Mutating a minibinder against a Pseudomonas transglycosylase

The target is a transglycosylase SLT domain-containing protein from Pseudomonas.

Target sequence: MATSMISWRLCLLPVLLLAGNAWSVEDPPPAYKAIAIRHGVPPVVLYSVALQESGTRLRGQLVPWPWTLNVAGTGYRFATRADACRALGIAIATAGPARVDVGLGQTNIRSNGHRYSSPCEGLDPYKNLAVTAQILAEQKAKGGNWIDAAGRYHRPAGGAPAAKYRSYFAKHLSRVTGINFEVRNP

Starting binder sequence: MKEILKGLSIEEKIKVVAAAFGFTEEDAKENEELMKDMVGDLDFSSDSDIFLSDIAEALKVLLKEKK

Here is the predicted structure of the unmutated complex.
Amino acid sequence: MATSMISWRLCLLPVLLLAGNAWSVEDPPPAYKAIAIRHGVPPVVLYSVALQESGTRLRGQLVPWPWTLNVAGTGYRFATRADACRALGIAIATAGPARVDVGLGQTNIRSNGHRYSSPCEGLDPYKNLAVTAQILAEQKAKGGNWIDAAGRYHRPAGGAPAAKYRSYFAKHLSRVTGINFEVRNP
Amino acid sequence: MKEILKGLSIEEKIKVVAAAFGFTEEDAKENEELMKDMVGDLDFSSDSDIFLSDIAEALKVLLKEKK
């Protein structure tokens, strides 16, 4: 028995019982449940998208952070909504709306900014989740399962980036539900 | 404005919002400005009115079950 592999071997033994590797189940918080249900989205799907898009670790646990921007591929997290709103305006003016994502679901300003009365409304945690759920439901209506819909949520054009997003989303979904989805990487 | 929030102190509103979005009590205390801003968004967002009573009911059940 290789000592350097003992944690892997112990994990492999529980793999024969699979339930042991799903020791952490995360019930979606009430806001995610309520908003998802109103839009015909499974709560675990909405919560898993938010974890993927805006998750930050607090005391070892991943939690979505509402004052989050992505600007030209670089993520930014703000302590206050006022700072995030100011940064959002600058980001749109300097990088362009196509390269700016906002809030819990990281909605893209060019593609989905029309769903808000102003760009900073996209920071509102309630409105952002409602818009995210609406987009997910629209993508699900195009066919496939919810993992496919999440991939299209991220990148409608598909390809390797969409496949990578589906893989990471499936990991969040597995952790949240306690159900093992196929994991490609050891 | 929002009937569930009427009569609640700012501290009580923070506890509700923190639990509703999955922040522990400890994380909420360490991130007070986040919590205050999210409570303020409750007061401004019309979409939150639609979900607030359902959120409060789910929160009561969830808090009792997560202990």

All structures and outcomes here are computed, with each verdict resting on the score of a predicted interface rather than on an experiment.

The first trial makes Ala20→Pro/Glu26→His in the starting binder. Ala20, in helix 2, forms a backbone-to-backbone hydrogen bond with target Ala31, and Glu26, in helix 3, rests against target Arg59. Predicted binding is far weaker, and the starting design remains the parent sequence. No reliable complex emerges. Proline may distort the helical backbone that makes the hydrogen bond, but its effect cannot be separated from the loss of a negative charge beside the arginine.

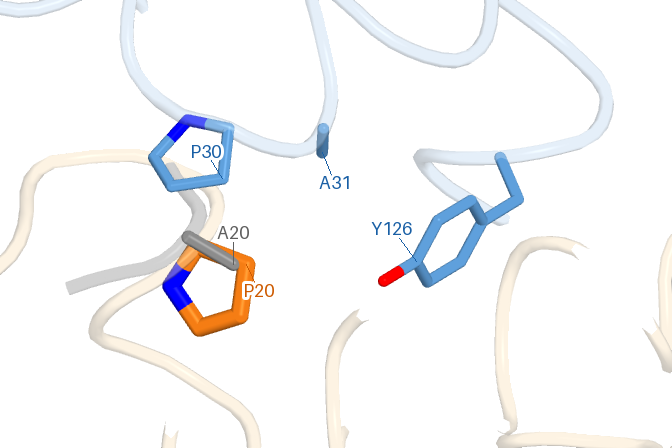
Ala20→Pro is shown with the old side chain in gray, the new one in orange, and target Pro30, Ala31 and Tyr126 in blue. Here and below, any dashes link polar atoms that lie close in one sampled model; some don't hold up in repeat predictions, and the text doesn't count them.

The second trial, Met35→Phe, changes a helix 4 residue that has no lasting contact with the target. The variant is far inferior by the score and cannot be placed on the target with confidence. Interface contacts do not explain this, although a rigid ring might disturb the binder's own packing.

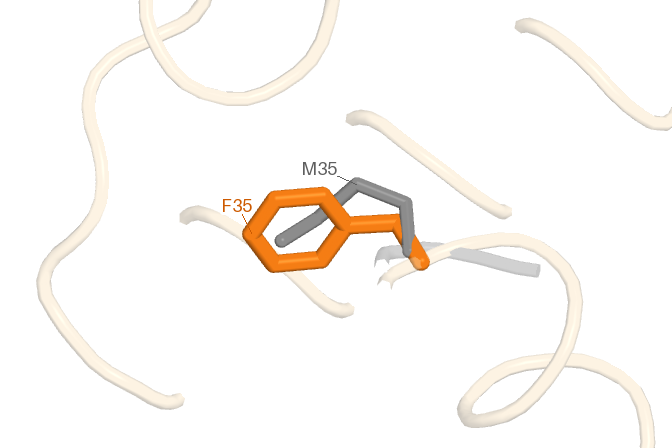
Met35→Phe is shown with no target residue near enough to draw.

Next comes Phe23→Val/Ser48→Phe. Phe23 reaches from a binder loop to target Leu58, Val63 and Trp65, while Ser48, in helix 5, touches target Tyr126. The pair is predicted to impair binding severely, leaving no dependable binding geometry. Valine may be too short to cover the hydrophobic patch, phenylalanine may crowd the tyrosine, or both.

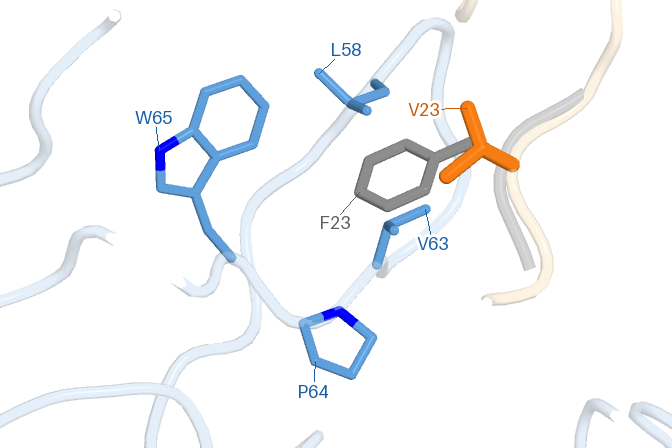
Phe23→Val appears with target Leu58, Val63, Pro64 and Trp65.

The fourth trial makes Ala20→Tyr/Asp41→Trp. Ala20 supplies the backbone bond to target Ala31. Asp41, in helix 4, forms a salt bridge with target Arg81 and touches target Pro125 and Tyr126, but also lies near the like charge of target Asp124. Predicted binding is weaker. Tyr20 keeps the backbone bond and lies against target Pro30 and Ala31, whereas Trp41 touches only target Tyr126. Binder Phe21, Met38 and Ser48 also lose contacts, suggesting that one or both large rings unsettle the surrounding fit.

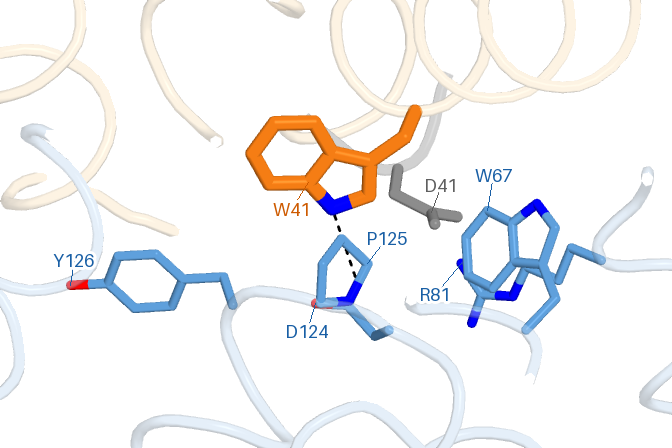
Asp41→Trp is drawn with target Trp67, Arg81, Asp124, Pro125 and Tyr126.

In the fifth trial, Asp47→Ser/Phe51→Tyr replaces a loop residue that is salt-bridged to target Lys127 and a helix 5 ring that meets target Ala34, Ile35 and Arg38. The score is essentially unchanged, so neither mutation is kept. Ser47 still touches the lysine without pairing charges. Tyr51 contacts target Ile35, Arg38 and Ala130 and hydrogen-bonds to target His39. The gain may offset the loss, or both may matter little.

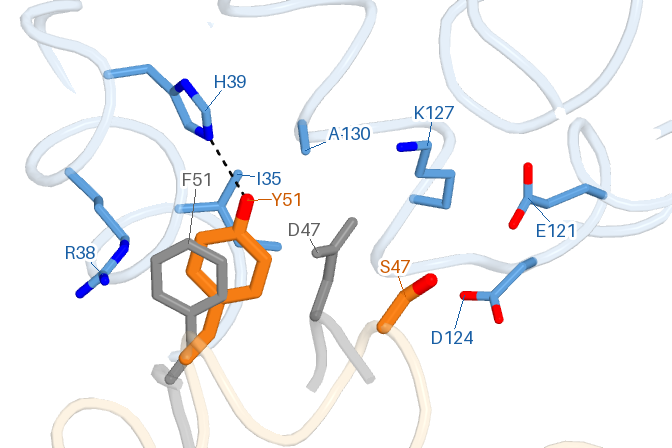
Phe51→Tyr and Asp47→Ser are shown with target residues including Ile35, Arg38, His39, Lys127 and Ala130.

The sixth trial makes Asp41→Leu/Ser45→Asn. Binder Asp41 pairs with target Arg81 close to target Asp124, to which the binder's loop residue Ser45 is hydrogen-bonded. This variant is superior by the score and becomes the parent sequence. Leu41 lies against target Trp67, Arg81 and Asp124, and Asn45 preserves the hydrogen bond, although binder Ser48 loses touch with target Tyr126. Leucine plausibly relieves charge repulsion while offering a nonpolar surface. Tryptophan also removes the charge in the fourth trial, so size may matter too, but neither trial isolates position 41.

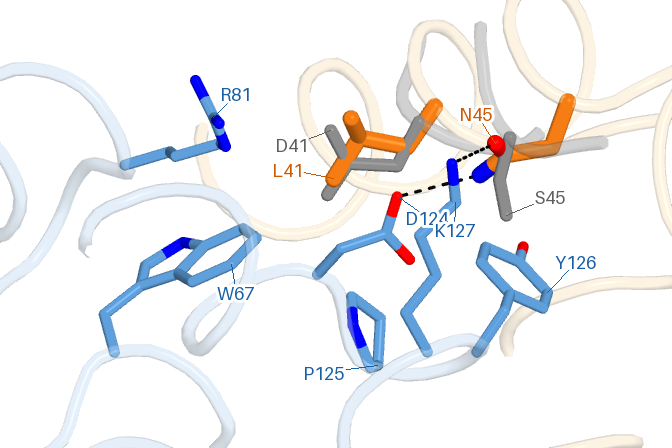
Asp41→Leu and Ser45→Asn appear with target residues including Trp67, Arg81, Asp124 and Tyr126.

The seventh trial, Ile50→Thr, alters a helix 5 residue that leans on target Arg38. Predicted binding stays about level, and isoleucine is retained. Threonine reaches the same arginine, so a smaller, more polar branched side chain appears adequate for this contact.

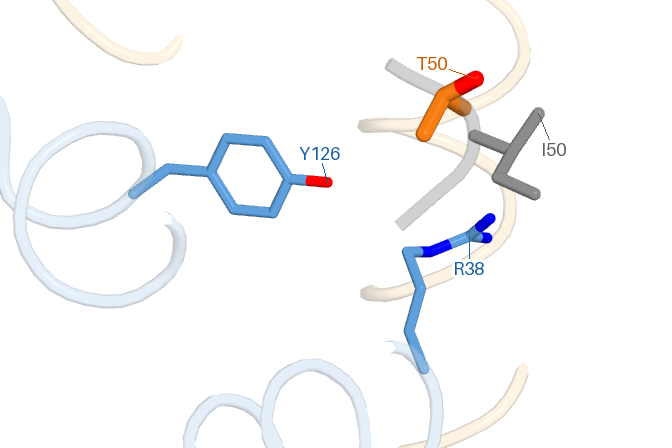
Ile50→Thr is shown beside target Arg38 and Tyr126.

Asp37→Ala follows. In helix 4, Asp37 touches target Trp67 and Arg81 and hydrogen-bonds to the backbone of that arginine. The mutation is predicted to impair binding. Ala37 retains only the tryptophan contact. Because a methyl group cannot accept a hydrogen bond, the lost link to the arginine is the likely cost.

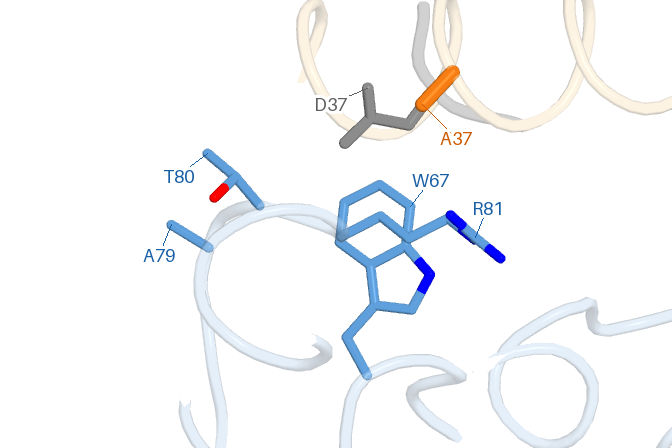
Asp37→Ala is drawn with target Trp67, Ala79, Thr80 and Arg81.

The ninth trial makes Phe21→Val/Met38→Lys. Phe21, in helix 2, sits among target Ala31, Pro125 and Leu129, and Met38, in helix 4, among target Pro66, Trp67 and Pro125. By the score, the variant is far inferior to the parent sequence, and its position on the target is uncertain. Shrinking the ring probably leaves a gap, and lysine brings a charge into nonpolar surroundings. Either could account for the result.

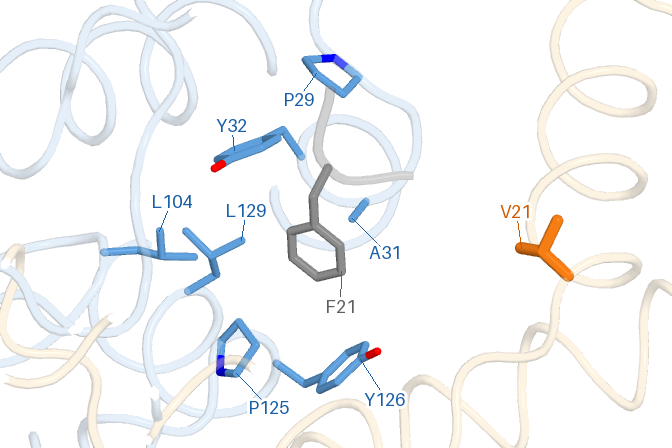
Phe21→Val, with the variant overlaid on the parent's pose, is shown among target residues including Ala31, Pro125 and Leu129.

The tenth trial changes the same binder ring alone, with Phe21→Trp at its contact with target Ala31, Pro125 and Leu129. There is little change in predicted binding, and phenylalanine stays. Trp21 keeps those neighbors and adds target Tyr32, Leu104 and Tyr126. However, binder Asp37 loses its packing against target Arg81, and binder Asp54 loses a salt bridge to target Arg38. The pocket seems to accept a larger aromatic group, perhaps at some expense elsewhere.

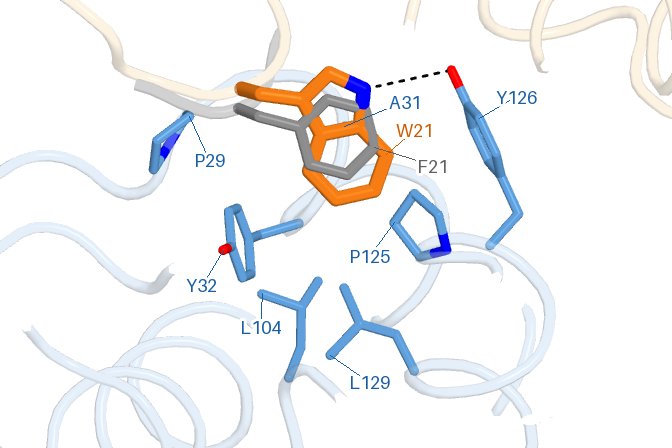
Phe21→Trp appears with target Pro29, Ala31, Tyr32, Leu104, Pro125, Tyr126 and Leu129.

With Lys67→Gln, the eleventh trial changes the binder's C-terminal residue, which has no consistent partner on the target. The two sequences are comparable by the score, and the parent is kept. Glutamine finds no partner either, so this charge probably matters little to the interface.

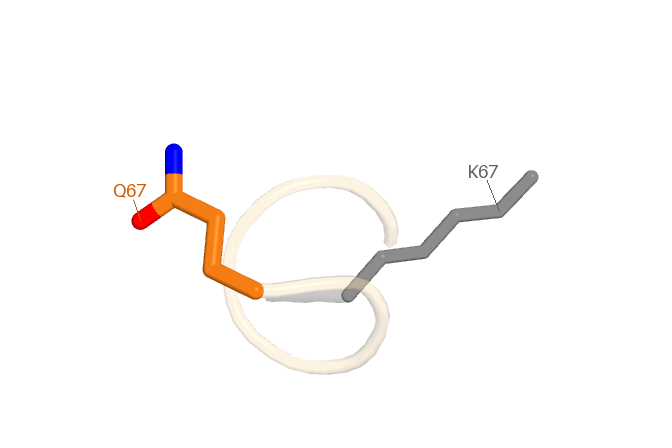
Lys67→Gln is shown with no target residue within drawing distance.

The twelfth trial is Phe51→Asp. In the current parent sequence, this helix 5 ring rests against target Tyr126. Predicted binding is much weaker, and the complex is too uncertain for contacts to be assigned. Since tyrosine is tolerated here in the fifth trial, the position seems to need a large ring, for the interface or for the binder's fold, that a small charged group cannot replace.

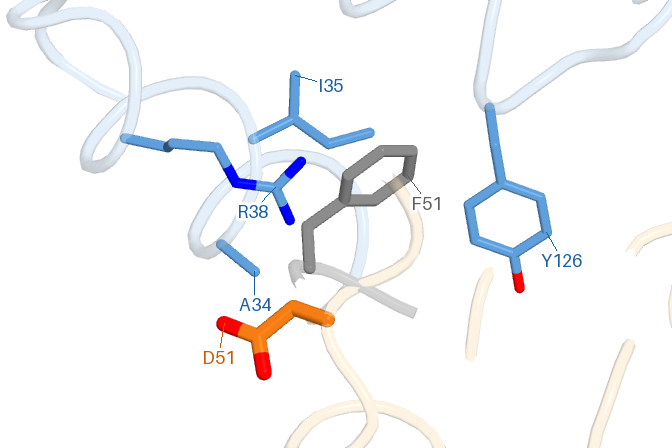
Phe51→Asp is drawn with target Ala34, Ile35, Arg38 and Tyr126.

The thirteenth trial combines Leu34→Ala/Leu42→Met. Leu34, in helix 4, spans target Trp65, Pro66 and Trp67, while the binder's loop residue Leu42 only grazes target Tyr126. The score hardly moves, and the parent sequence stands. Binder Ala34 keeps only target Trp65, whereas Met42 makes fuller contact with the tyrosine. Better packing at one site may balance poorer packing at the other.

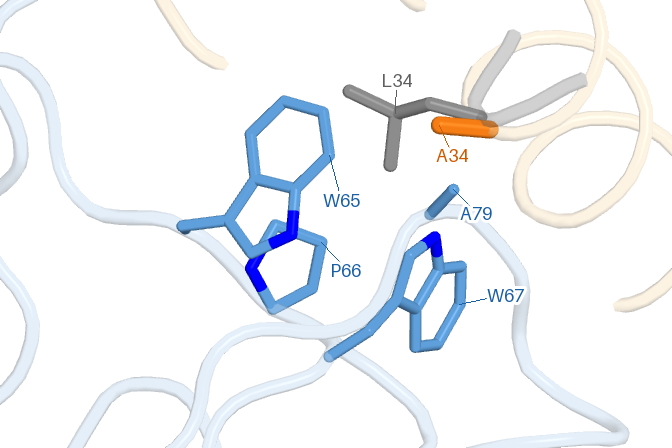
Leu34→Ala is shown with target Trp65, Pro66, Trp67 and Ala79.

The fourteenth trial combines Leu34→Ala/Asp54→Ile. Binder Leu34 again starts on target Trp65, Pro66 and Trp67, and Asp54, in helix 5, forms a salt bridge with target Arg38. The pair is predicted to improve binding, and both mutations enter the parent sequence. Binder Ala34 touches only target Trp65, but Ile54 now meets target Ala31, Ala34 and Ile35, and binder Ile50 gains the latter two as well. Helix 5 appears to exchange a salt bridge for broader hydrophobic contact with a target helix. This makes Ile54 a plausible source of the gain, although neither mutation is tested alone.

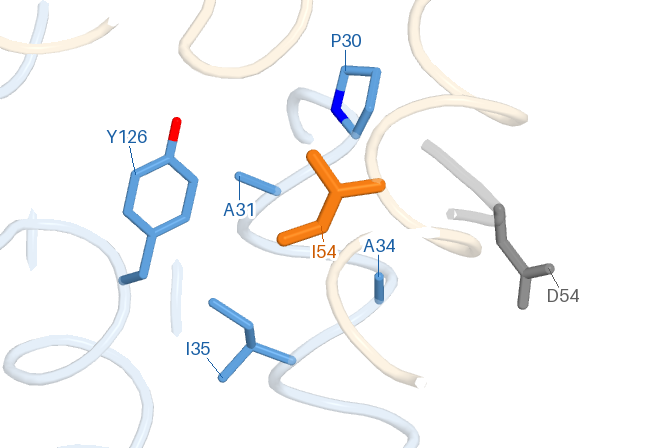
Asp54→Ile, with the old binder overlaid on the new pose, appears with target Pro30, Ala31, Ala34, Ile35 and Tyr126.

Next is Phe21→Ile/Glu30→Gln. Binder Phe21 now contacts target Ala31, Leu104, Pro125 and Tyr126, and Glu30, in helix 3, pairs its charge with target Arg59. Predicted binding is far weaker. Ile21 merely brushes target Pro29, Ala31 and Tyr32, and Gln30 scarcely reaches the arginine. Binder Ala34 gains target Trp67, but binder Met38 loses target Pro125, and binder Leu41 and Leu42 lose target Tyr126. Together with the valine and tryptophan results, this suggests that position 21 needs an aromatic ring to fill its pocket, though the missing salt bridge may share the blame.

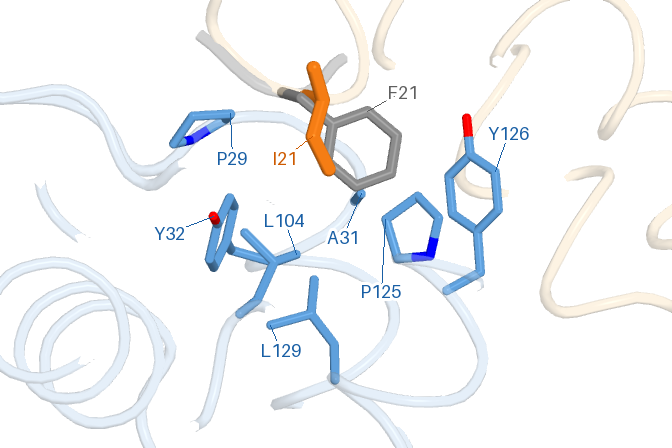
Phe21→Ile is drawn among target residues including Pro29, Ala31, Tyr32, Leu104, Pro125 and Tyr126.

The sixteenth trial makes Ala20→Met/Glu57→Leu. Binder Ala20 holds its backbone bond to target Ala31, and Glu57, in helix 5, touches target Pro30. The variant is roughly equal by the score and is not carried forward. Met20 preserves the bond, Leu57 adds target Lys33, and binder Phe21 and Ile54 pick up target Leu129 and Pro30, respectively. These extra contacts bring no evident benefit. The bond probably survives because methionine, like tyrosine and unlike proline, leaves the backbone chemistry intact.

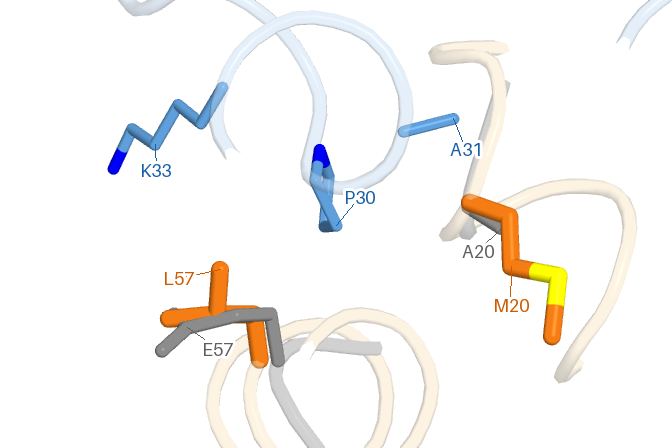
Ala20→Met and Glu57→Leu are shown with target Pro30, Ala31 and Lys33.

The seventeenth trial makes Ala34→Val in the binder, where alanine touches only target Trp65. Predicted binding is about the same, so alanine remains. Valine also reaches target Pro66, and binder Met38 gains a backbone hydrogen bond to target Tyr126. With leucine, alanine and valine all accommodated, this position appears fairly indifferent to aliphatic size.

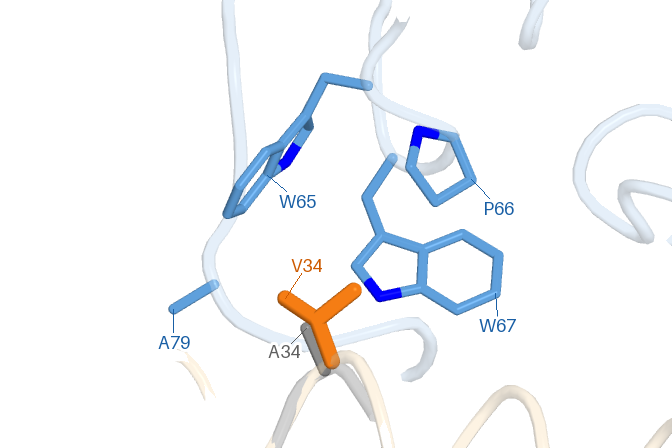
Binder Ala34→Val appears with target Trp65, Pro66, Trp67 and Ala79.

The eighteenth trial, Leu5→Phe, changes a helix 1 residue with no persistent target contact. The variant is superior by the score and becomes the parent sequence. Phe5 makes no steady contact either. Elsewhere, binder Phe21 gains target Tyr32, binder Met38 makes a backbone hydrogen bond to target Tyr126, and binder Asp47 forms a salt bridge with target Arg38. The ring may adjust how the binder's helices pack together, but that explanation is indirect, and the same Met38 bond appears without benefit in the preceding trial.

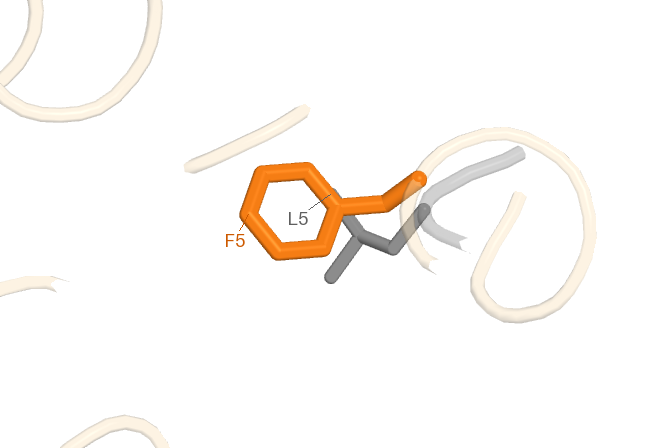
Leu5→Phe is shown with no target residue close enough to include.

The best design overall carries Leu5→Phe/Leu34→Ala/Asp41→Leu/Ser45→Asn/Asp54→Ile. Its interface is modelled with confidence, and its predicted binding is far stronger than that of the starting binder.

Final binder sequence: MKEIFKGLSIEEKIKVVAAAFGFTEEDAKENEEAMKDMVGLLDFNSDSDIFLSIIAEALKVLLKEKK

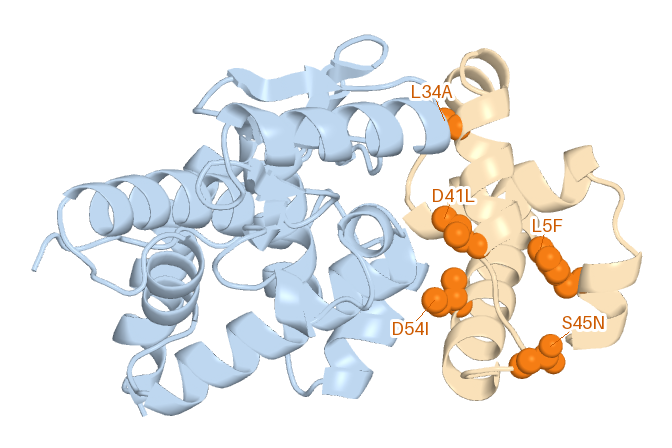
The whole final complex shows the target in pale blue and the binder in pale orange, with side chains that differ from the start as orange spheres.

For this target, the predictions favor a largely hydrophobic binding face supported by a few polar links. They favor an aromatic residue at binder position 21, in the pocket around target Ala31, Leu104, Pro125 and Tyr126. They also support keeping binder Phe23 against target Leu58, Val63 and Trp65, and binder Met38 against target Pro66, Trp67 and Pro125, although that evidence comes from paired mutations. Binder position 51 suits an aromatic ring. At binder positions 41 and 54, medium-sized aliphatic residues appear preferable to aspartate even at the cost of a salt bridge, again judging from pairs. Among polar links, the bond from binder Asp37 to the backbone of target Arg81 has the clearest support. The best design also retains the backbone bond from binder Ala20 to target Ala31 and acidic residues around target Arg59, while binder positions 34, 50, 57 and 67 tolerate the substitutions tried.

The predictions disfavor alanine at binder position 37 and aspartate at 51, as well as combinations that put proline at 20, a smaller branched residue at 21 or 23, lysine at 38, or a bulky ring at 41 or 48. Binder residues outside the interface need attention too, since phenylalanine is predicted to improve binding at position 5 and to impair it greatly at position 35.